A minibinder against lumazine synthase

The target was 6,7-dimethyl-8-ribityllumazine synthase from Verrucomicrobiota, an enzyme of riboflavin biosynthesis. Its binding site lay along a largely polar helix face and the neighboring strands and loops.

Target sequence: MSSAQPIRPRMVGKATFSFALVASQYNQEYVQGLVTHAHQELNELEPGCTATLVWAPGAFEIPLLAKLVAEKKKYNAILALGVVLQGATAHADLIGRAVTDSLQRISLEYSVPVINEVLLLQNEDQARQRCLELELNRGIEAARAAVSSARTVREIVSKL

Starting sequence of the 63-residue minibinder: HETLEELEEEQREVRAEFAEGTAKAKAAGSEKEYLKVKRESLKKTASVVKRMAKAEKREMEAQ

This is the structural model for those sequences.
Amino acid sequence: MSSAQPIRPRMVGKATFSFALVASQYNQEYVQGLVTHAHQELNELEPGCTATLVWAPGAFEIPLLAKLVAEKKKYNAILALGVVLQGATAHADLIGRAVTDSLQRISLEYSVPVINEVLLLQNEDQARQRCLELELNRGIEAARAAVSSARTVREIVSKL
Amino acid sequence: HETLEELEEEQREVRAEFAEGTAKAKAAGSEKEYLKVKRESLKKTASVVKRMAKAEKREMEAQ
């Protein structure tokens, strides 16, 4: 049994949040795991929330779709979910840097949290551990970060 | 073939079942039951997510 069971979720039923998941179609099995676990954790932390799923052809296209999603100004956080395996593409490191930089710029431009879980992983064993299993699941971590960030932004904005 | 609208409704049902099941497990103080409800919800959610991805592909290819 996994000993890394995530921190027991806190139920917050005061306000509705809307989340967008922008997920790469590349490495489908693992990305579907990220999406599945993120959905589950969002539902647990924010039972009244909505979560809109948008599929991107690959990790490199995630920033464009995240920008389009951010432009709608209706989401409290955006989760970028992807898996890039080392050796599966000649430019894995370049993709990771470009995505990270672009997502940060989008977050600042539109004042919306963008959670970057476009994972650069060495092999399928690591992908199973991070995307499918519970102990170190990055989809669960993404959802927790998204909820925490969305709540923080809403609180700060309400005081300004 | 399943439509995205039908799958979205199925996901809403899975959410409702999860919310009800975890609330009952919490009231009973049963970690075992909570984990059971969570595992069942994850299995159903994984199925829906996989079918949504297929439905999205079918709709894109049909255009």
């Amino acid at each position: 049994m996994s000993s890394a069971q995530p921190i027991r979720p806190r139920m917050v039923g005061k306000a509705t949040f809307s989340f967008a998941l922008v997920a790469s179609q590349y490495n489908q099995e693992y990305v579907q795991g990220l999406v599945t676990h993120a959905h589950q954790e969002l539902n647990e932390l924010e039972p009244g929330c909505t979560a809109t799923l948008v599929w991107a052809p690959g990790a490199f296209e995630i920033p464009l779709l995240a920008k389009l999603v951010a432009e709608k100004k209706k989401y409290n956080a955006i989760l970028a979910l992807g898996v890039v395996l080392q050796g599966a593409t000649a430019h894995a490191d370049l993709i990771g840097r470009a995505v990270t930089d672009s997502l940060q710029r989008i977050s600042l431009e539109y004042s919306v949290p963008v959670i970057n879980e476009v994972l650069l992983l060495q092999n399928e064993d690591q992908a199973r551990q991070r995307c499918l299993e519970l102990e170190l699941n990055r989809g669960i971590e993404a959802a927790r970060a998204a909820v925490s960030s969305a709540r923080t932004v809403r609180e700060i904005v309400s005081k300004l | 073939h399943e439509t995205l609208e039908e799958l979205e409704e199925e996901q809403r049902e899975v959410r409702a079942e999860f919310a009800e099941g975890t609330a009952k497990a919490k009231a009973a103080g049963s970690e075992k039951e909570y984990l059971k409800v969570k595992r069942e919800s994850l299995k159903k959610t994984a199925s829906v997510v996989k079918r949504m991805a297929k439905a999205e592909k079918r709709e894109m290819e049909a255009q």

The target helix ran from Q28, V31, Q32 and V35, near the strand residue W55, through T36 and H37 to H39, Q40, N43 and E44. The binder's second helix lay along this surface, while its first helix met the end around target N43.

Each variant was made from the template, meaning the best design so far, and compared with it. All edits were in the binder. Every structure and outcome here came from computation, and none from an experiment.

The first edit was K to R at position 38, in the second helix, where lysine grazed target Q40 and E44. Engineered into the template, it loosened predicted binding. The variant could not be placed on the target with confidence, so its contacts were unknown. Since the charge was kept, arginine's broader tip may have been a poor fit.

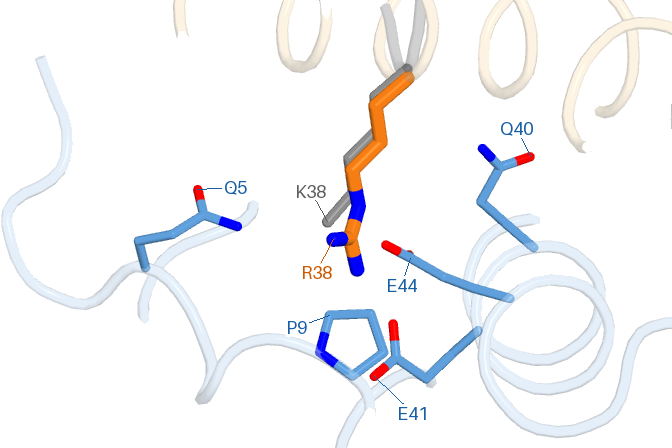
K to R at position 38, overlaid on the template's pose near target Q40, E41 and E44, with the old side chain gray, the new one orange and target residues blue. Here and below, any dashes link polar atoms that lie close in one sampled model; only those that persist from model to model count as bonds in the text.

Next came T to M at position 45, midway along the second helix, where threonine rested against target T36 and H39. This complex was predicted to bind less tightly than the template. No reliable pose emerged, but a long methionine may have crowded a spot sized for a short side chain.

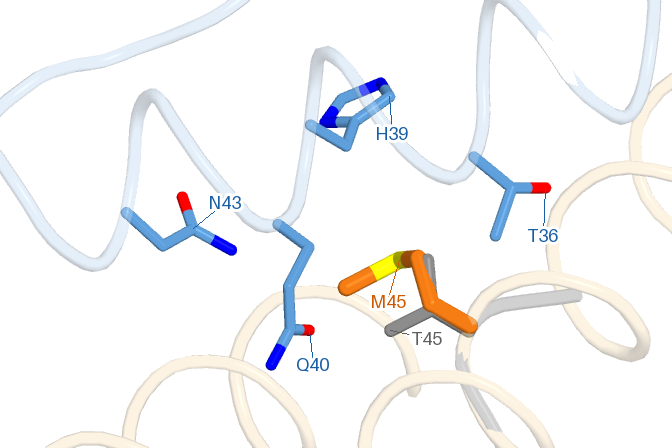
T to M at position 45, overlaid on the template's pose near target T36, H39, Q40 and N43.

One turn along, V to Y at position 49 replaced a valine nestled against target Q32 and V35. The variant's predicted binding fell far below the template's. Its placement was uncertain, and the ring was probably too large to fit between the helices.

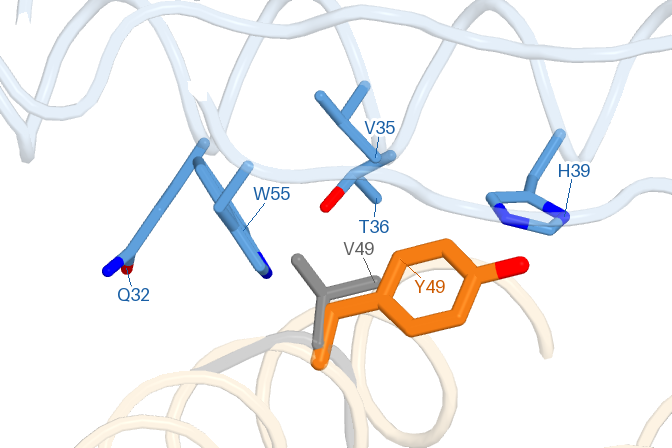
V to Y at position 49, overlaid on the template's pose near target Q32, V35 and W55.

Q to H at position 11 was paired with S to T at position 41. The glutamine, in the first helix, brushed target H39 and N43, while the serine, in the second, hydrogen-bonded to target Q40. Together the edits destabilized the modelled complex. With no dependable structure, neither could be singled out.

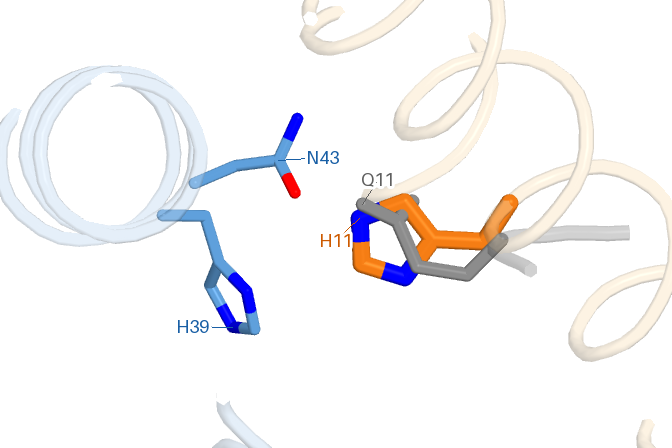
Q to H at position 11, with target H39 and N43.

A to W at position 46 replaced a second-helix alanine that only skimmed target T36. Built into the template, it greatly loosened predicted binding. The binder found no clear pose. Light contact need not mean spare room, and tryptophan's bulk may have held the helices apart.

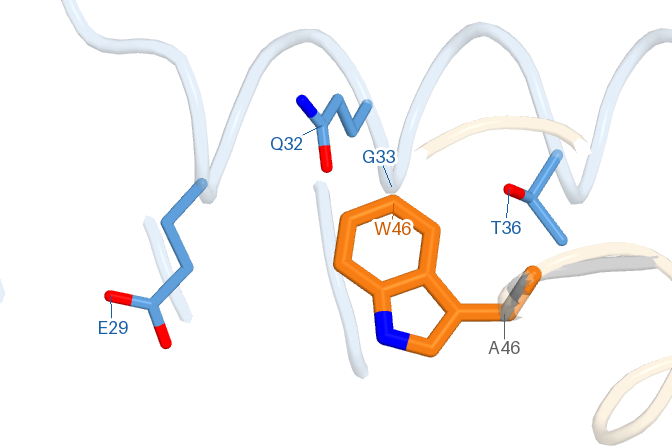
A to W at position 46, overlaid on the template's pose near target Q32, G33 and T36.

S to G at position 41 changed only the serine that hydrogen-bonded to target Q40. The complex was expected to bind less tightly than the template. Its geometry was unresolved, though glycine lacks a hydroxyl and tends to weaken helices, and either could have mattered.

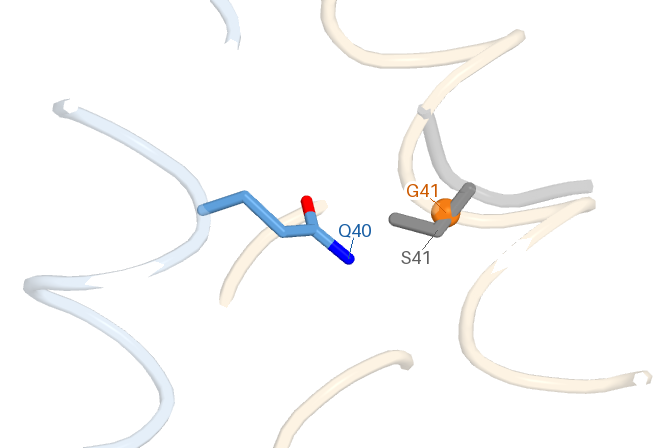
S to G at position 41, with target Q40.

A to F at position 53 came with E to A at position 56. Both old residues lay late in the second helix, against target W55. The variant's predicted binding far outperformed the starting design's, and it became the template. Binder F53 reached target Q28, V31, Q32, V35 and W55, while binder A56 still touched that tryptophan. Binder L4 and M52 also gained contact with target W55, and binder K38 packed against target E44. The new ring plausibly filled a hydrophobic patch that alanine had left open, although the two edits were not tested separately.

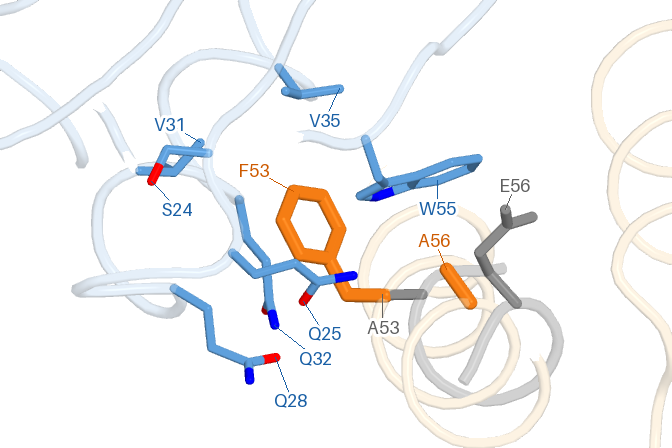
A to F at position 53 and E to A at position 56, with target Q28, V31, Q32, V35 and W55.

L to A at position 42 was combined with F to D at position 53. The leucine, in the second helix, leaned on target Q40, and the phenylalanine covered the patch around target V31, V35 and W55. The pair strongly destabilized the modelled complex. No trustworthy pose remained. A charge on that patch would probably be costly, but trimming the leucine could also have contributed.

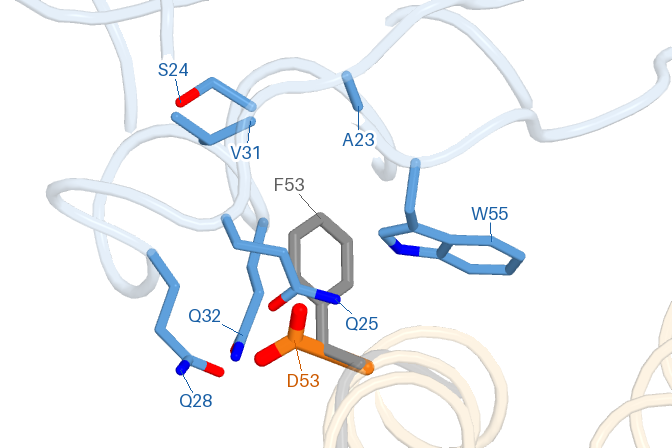
F to D at position 53, overlaid on the template's pose near target Q28, V31, Q32 and W55.

R to A at position 12 removed a first-helix arginine with no consistent target contact. Introduced into the template, it roughly preserved predicted binding and was not carried forward. Alanine made no steady contact either. Binder R15 lost its hydrogen bond to the backbone of target C49, which suggested that this bond mattered little.

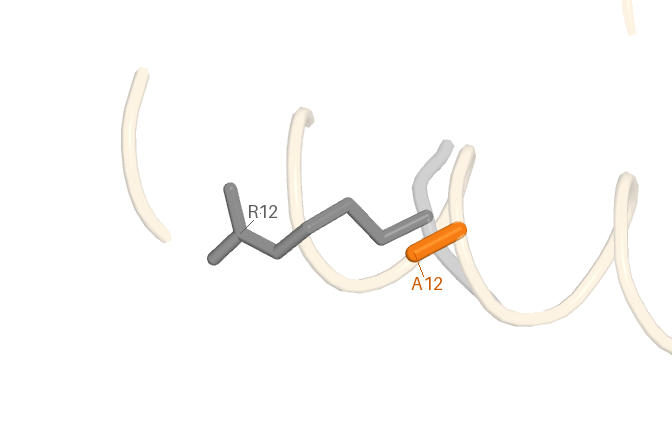
R to A at position 12, with no target residue close enough to be drawn.

K to N at position 38 was joined by M to G at position 52. The lysine formed a salt bridge with target E44 and a backbone hydrogen bond with target Q40, while the methionine lay against target W55. This complex was predicted to bind far less tightly than the template. It could not be modelled with confidence. Losing the charge pair, the methionine's packing or some rigidity in the second helix could each have played a part.

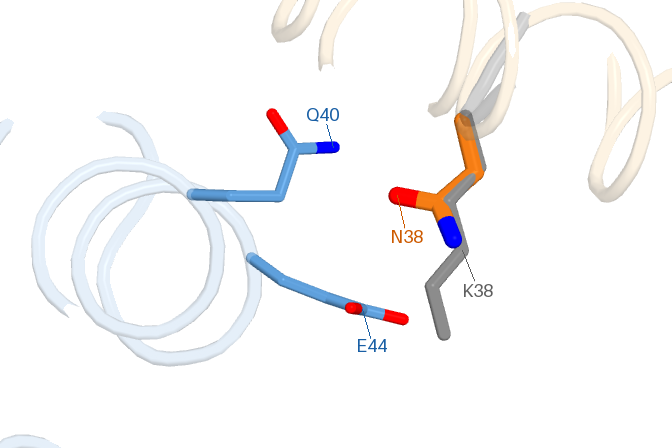
K to N at position 38, overlaid on the template's pose near target Q40 and E44.

Another variant carried L to F at position 4, early in the first helix, and L to F at position 42. These leucines touched target W55 and Q40, respectively. Its predicted binding underperformed the template's by a wide margin. Binder F4 met target L53 instead of W55, binder F42 spread over target T36, H37 and Q40, and binder M52 lost contact with target W55. Disturbed packing around the tryptophan was one possible cause, but neither edit was isolated.

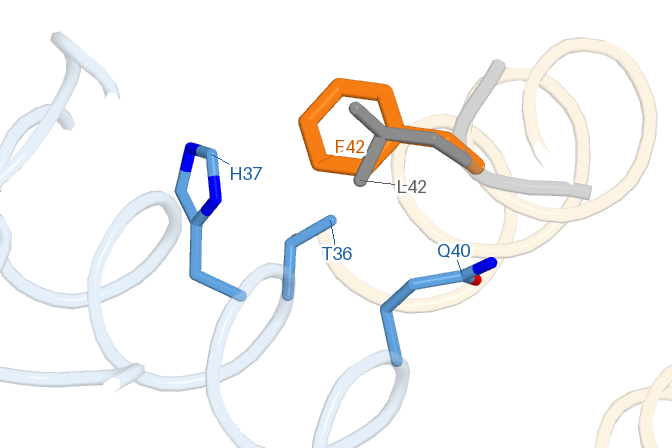
L to F at position 42, with target T36, H37 and Q40.

In the first helix, R to D at position 15 accompanied F to E at position 18. The arginine touched target N43 and C49 and hydrogen-bonded to the latter's backbone, while the phenylalanine lay over target N43 and E44. The edits greatly destabilized the predicted complex. Binder D15 hydrogen-bonded to target H39 and N43, and binder E18 to target Q40, which lost its bond to binder S41. The new bonds apparently did not make up for exchanging an aromatic ring for a negative charge near target E44.

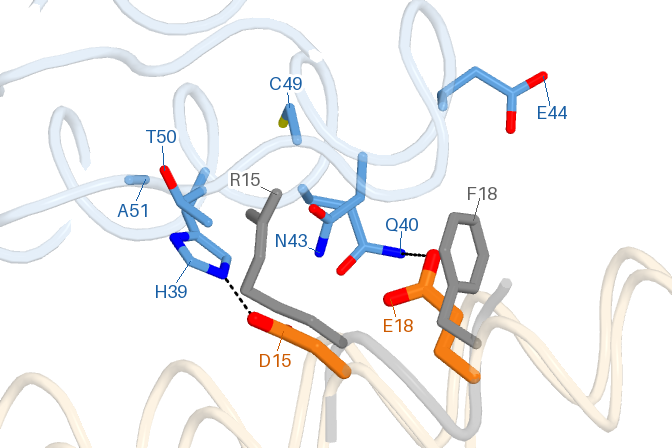
R to D at position 15 and F to E at position 18, with target H39, Q40, N43, E44 and C49.

R to D at position 15 was then made alone, again replacing the arginine that reached target N43 and C49. Engineered into the template, it greatly tightened predicted binding, and this variant became the new template. Binder D15 hydrogen-bonded to target H39 and sat against both H39 and N43. A short hydrogen-bond acceptor seemed to suit the histidine better than a long, positive side chain did. The comparison also pointed to F to E at position 18 as the damaging edit in the preceding pair.

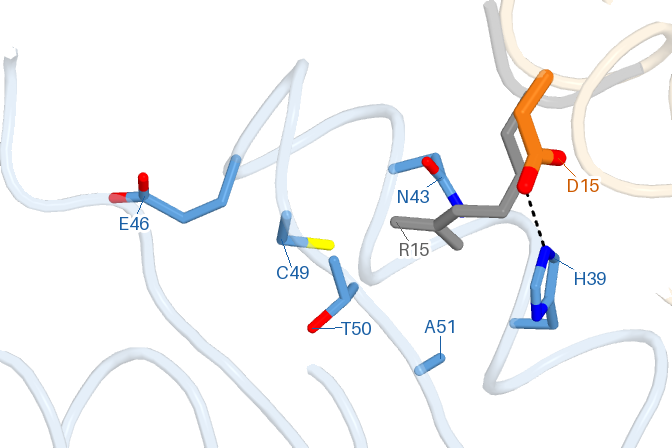
R to D at position 15, with target H39, N43 and C49.

M to I at position 52 exchanged the methionine lying against target W55 for another hydrophobic residue. The complex was computed to bind less tightly than the template. Isoleucine only grazed target L53 and W55, and binder L4 lost its contact with the tryptophan. Methionine's reach and flexibility probably mattered beyond its hydrophobicity.

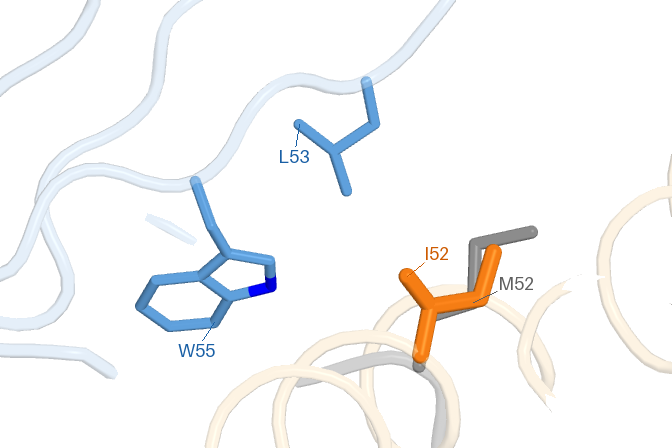
M to I at position 52, with target L53 and W55.

D to I at position 15 replaced the aspartate that hydrogen-bonded to target H39 and touched target N43. The variant's predicted binding underperformed the template's. Isoleucine still touched both residues but made no hydrogen bond. Binder F18 also lost contact with target N43, and binder T45 with target H39. This position seemed to need a suitable polar group as well as packing.

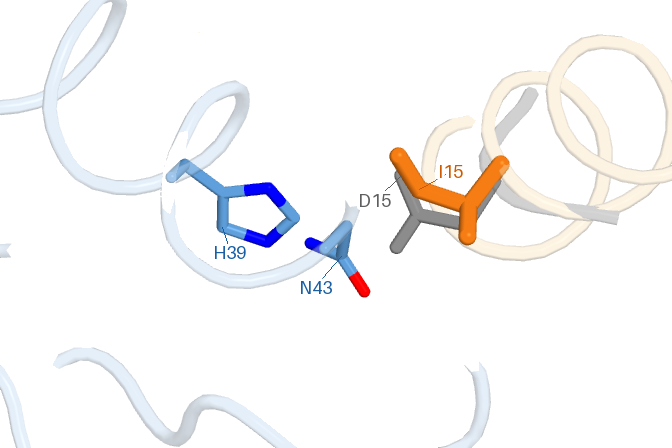
D to I at position 15, with target H39 and N43.

F to L at position 53 was paired with A to Q at position 56. The phenylalanine spanned target Q28, V31, Q32, V35 and W55, and the alanine touched target W55. The combination destabilized the modelled complex. Binder L53 met target Q25, Q28 and W55 but neither valine, and binder Q56 hydrogen-bonded to the backbone of target W55. Elsewhere, binder L4 and M52 left the tryptophan, and binder S41 lost its bond to target Q40. These losses apparently outweighed gains that included a salt bridge between binder K26 and target E44.

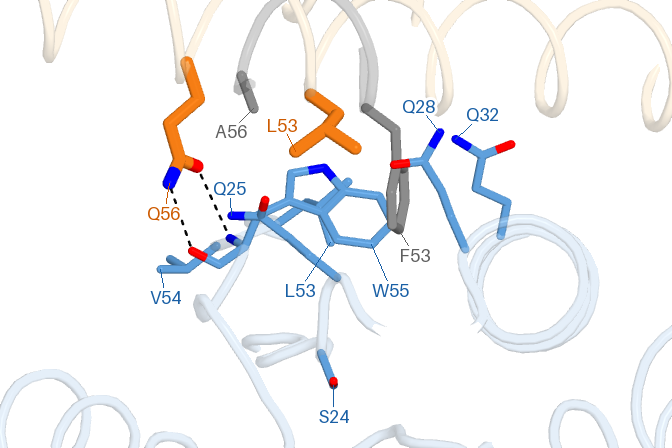
F to L at position 53 and A to Q at position 56, with target Q25, Q28, Q32 and W55.

Q to N at position 11 came with F to N at position 18. In this template the glutamine hydrogen-bonded to target H39, and the phenylalanine covered target Q40, N43 and E44. Together the edits greatly loosened predicted binding. Binder N11 scarcely reached target H39, binder N18 had no steady partner, and binder S41 lost its bond to target Q40. Both asparagines were probably too small to do the old residues' work, and new contacts from binder K38 and M52 did not appear to compensate.

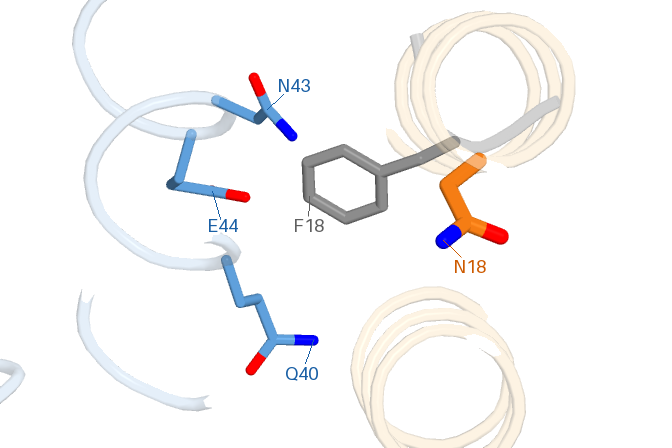
F to N at position 18, with target Q40, N43 and E44.

S to Y at position 41 put an aromatic residue in place of the serine bonded to target Q40. The complex was predicted to bind less tightly than the template. Tyrosine lay against target Q40 and N43 without the hydrogen bond, and binder F18 lost contact with target Q40, although binder L42 gained a backbone hydrogen bond with it. The tyrosine may have competed with binder F18 for the same surface.

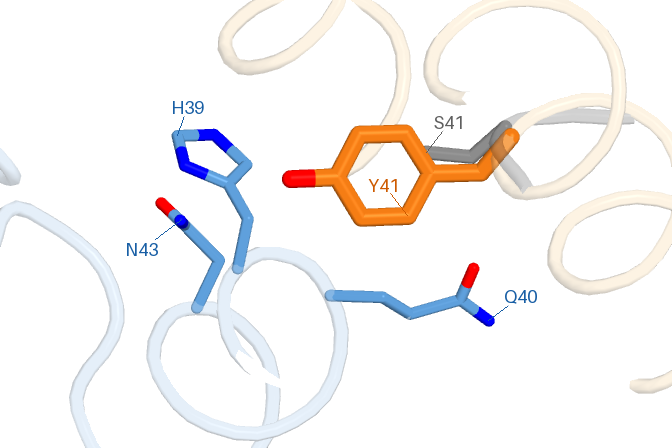
S to Y at position 41, with target H39, Q40 and N43.

The best design overall carried A to F at position 53, E to A at position 56 and R to D at position 15. Its predicted binding was far better than the starting design's, and its interface was modelled with confidence.

Final sequence: HETLEELEEEQREVDAEFAEGTAKAKAAGSEKEYLKVKRESLKKTASVVKRMFKAAKREMEAQ

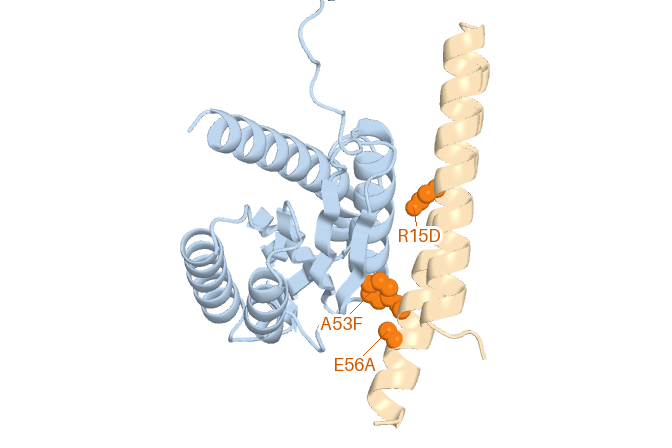
The whole final complex, with the target pale blue, the binder pale orange and the side chains that differ from the start as orange spheres.

At one end of the site, the predictions favored hydrophobic cover for target V31, V35 and W55. In the binder, this meant an aromatic ring at position 53 together with alanine at 56, supported by leucine at 4 and a flexible methionine at 52. Along the middle, near target Q32, T36 and H39, they favored compact binder residues at 45, 46 and 49, where each larger replacement lowered predicted binding.

At the polar end, the predictions favored aspartate at binder position 15 for target H39, a small hydroxyl at 41 for target Q40, lysine at 38 for target E44, and phenylalanine at 18 across target Q40, N43 and E44. Binder Q11 and L42 also sat in this interface, though they were only ever changed alongside other residues. The choices to avoid, on these predictions, were extra bulk where the helices met, a branched or missing side chain at 52, and acidic or small polar replacements for the rings at 18 and 53, even where these offered a new hydrogen bond.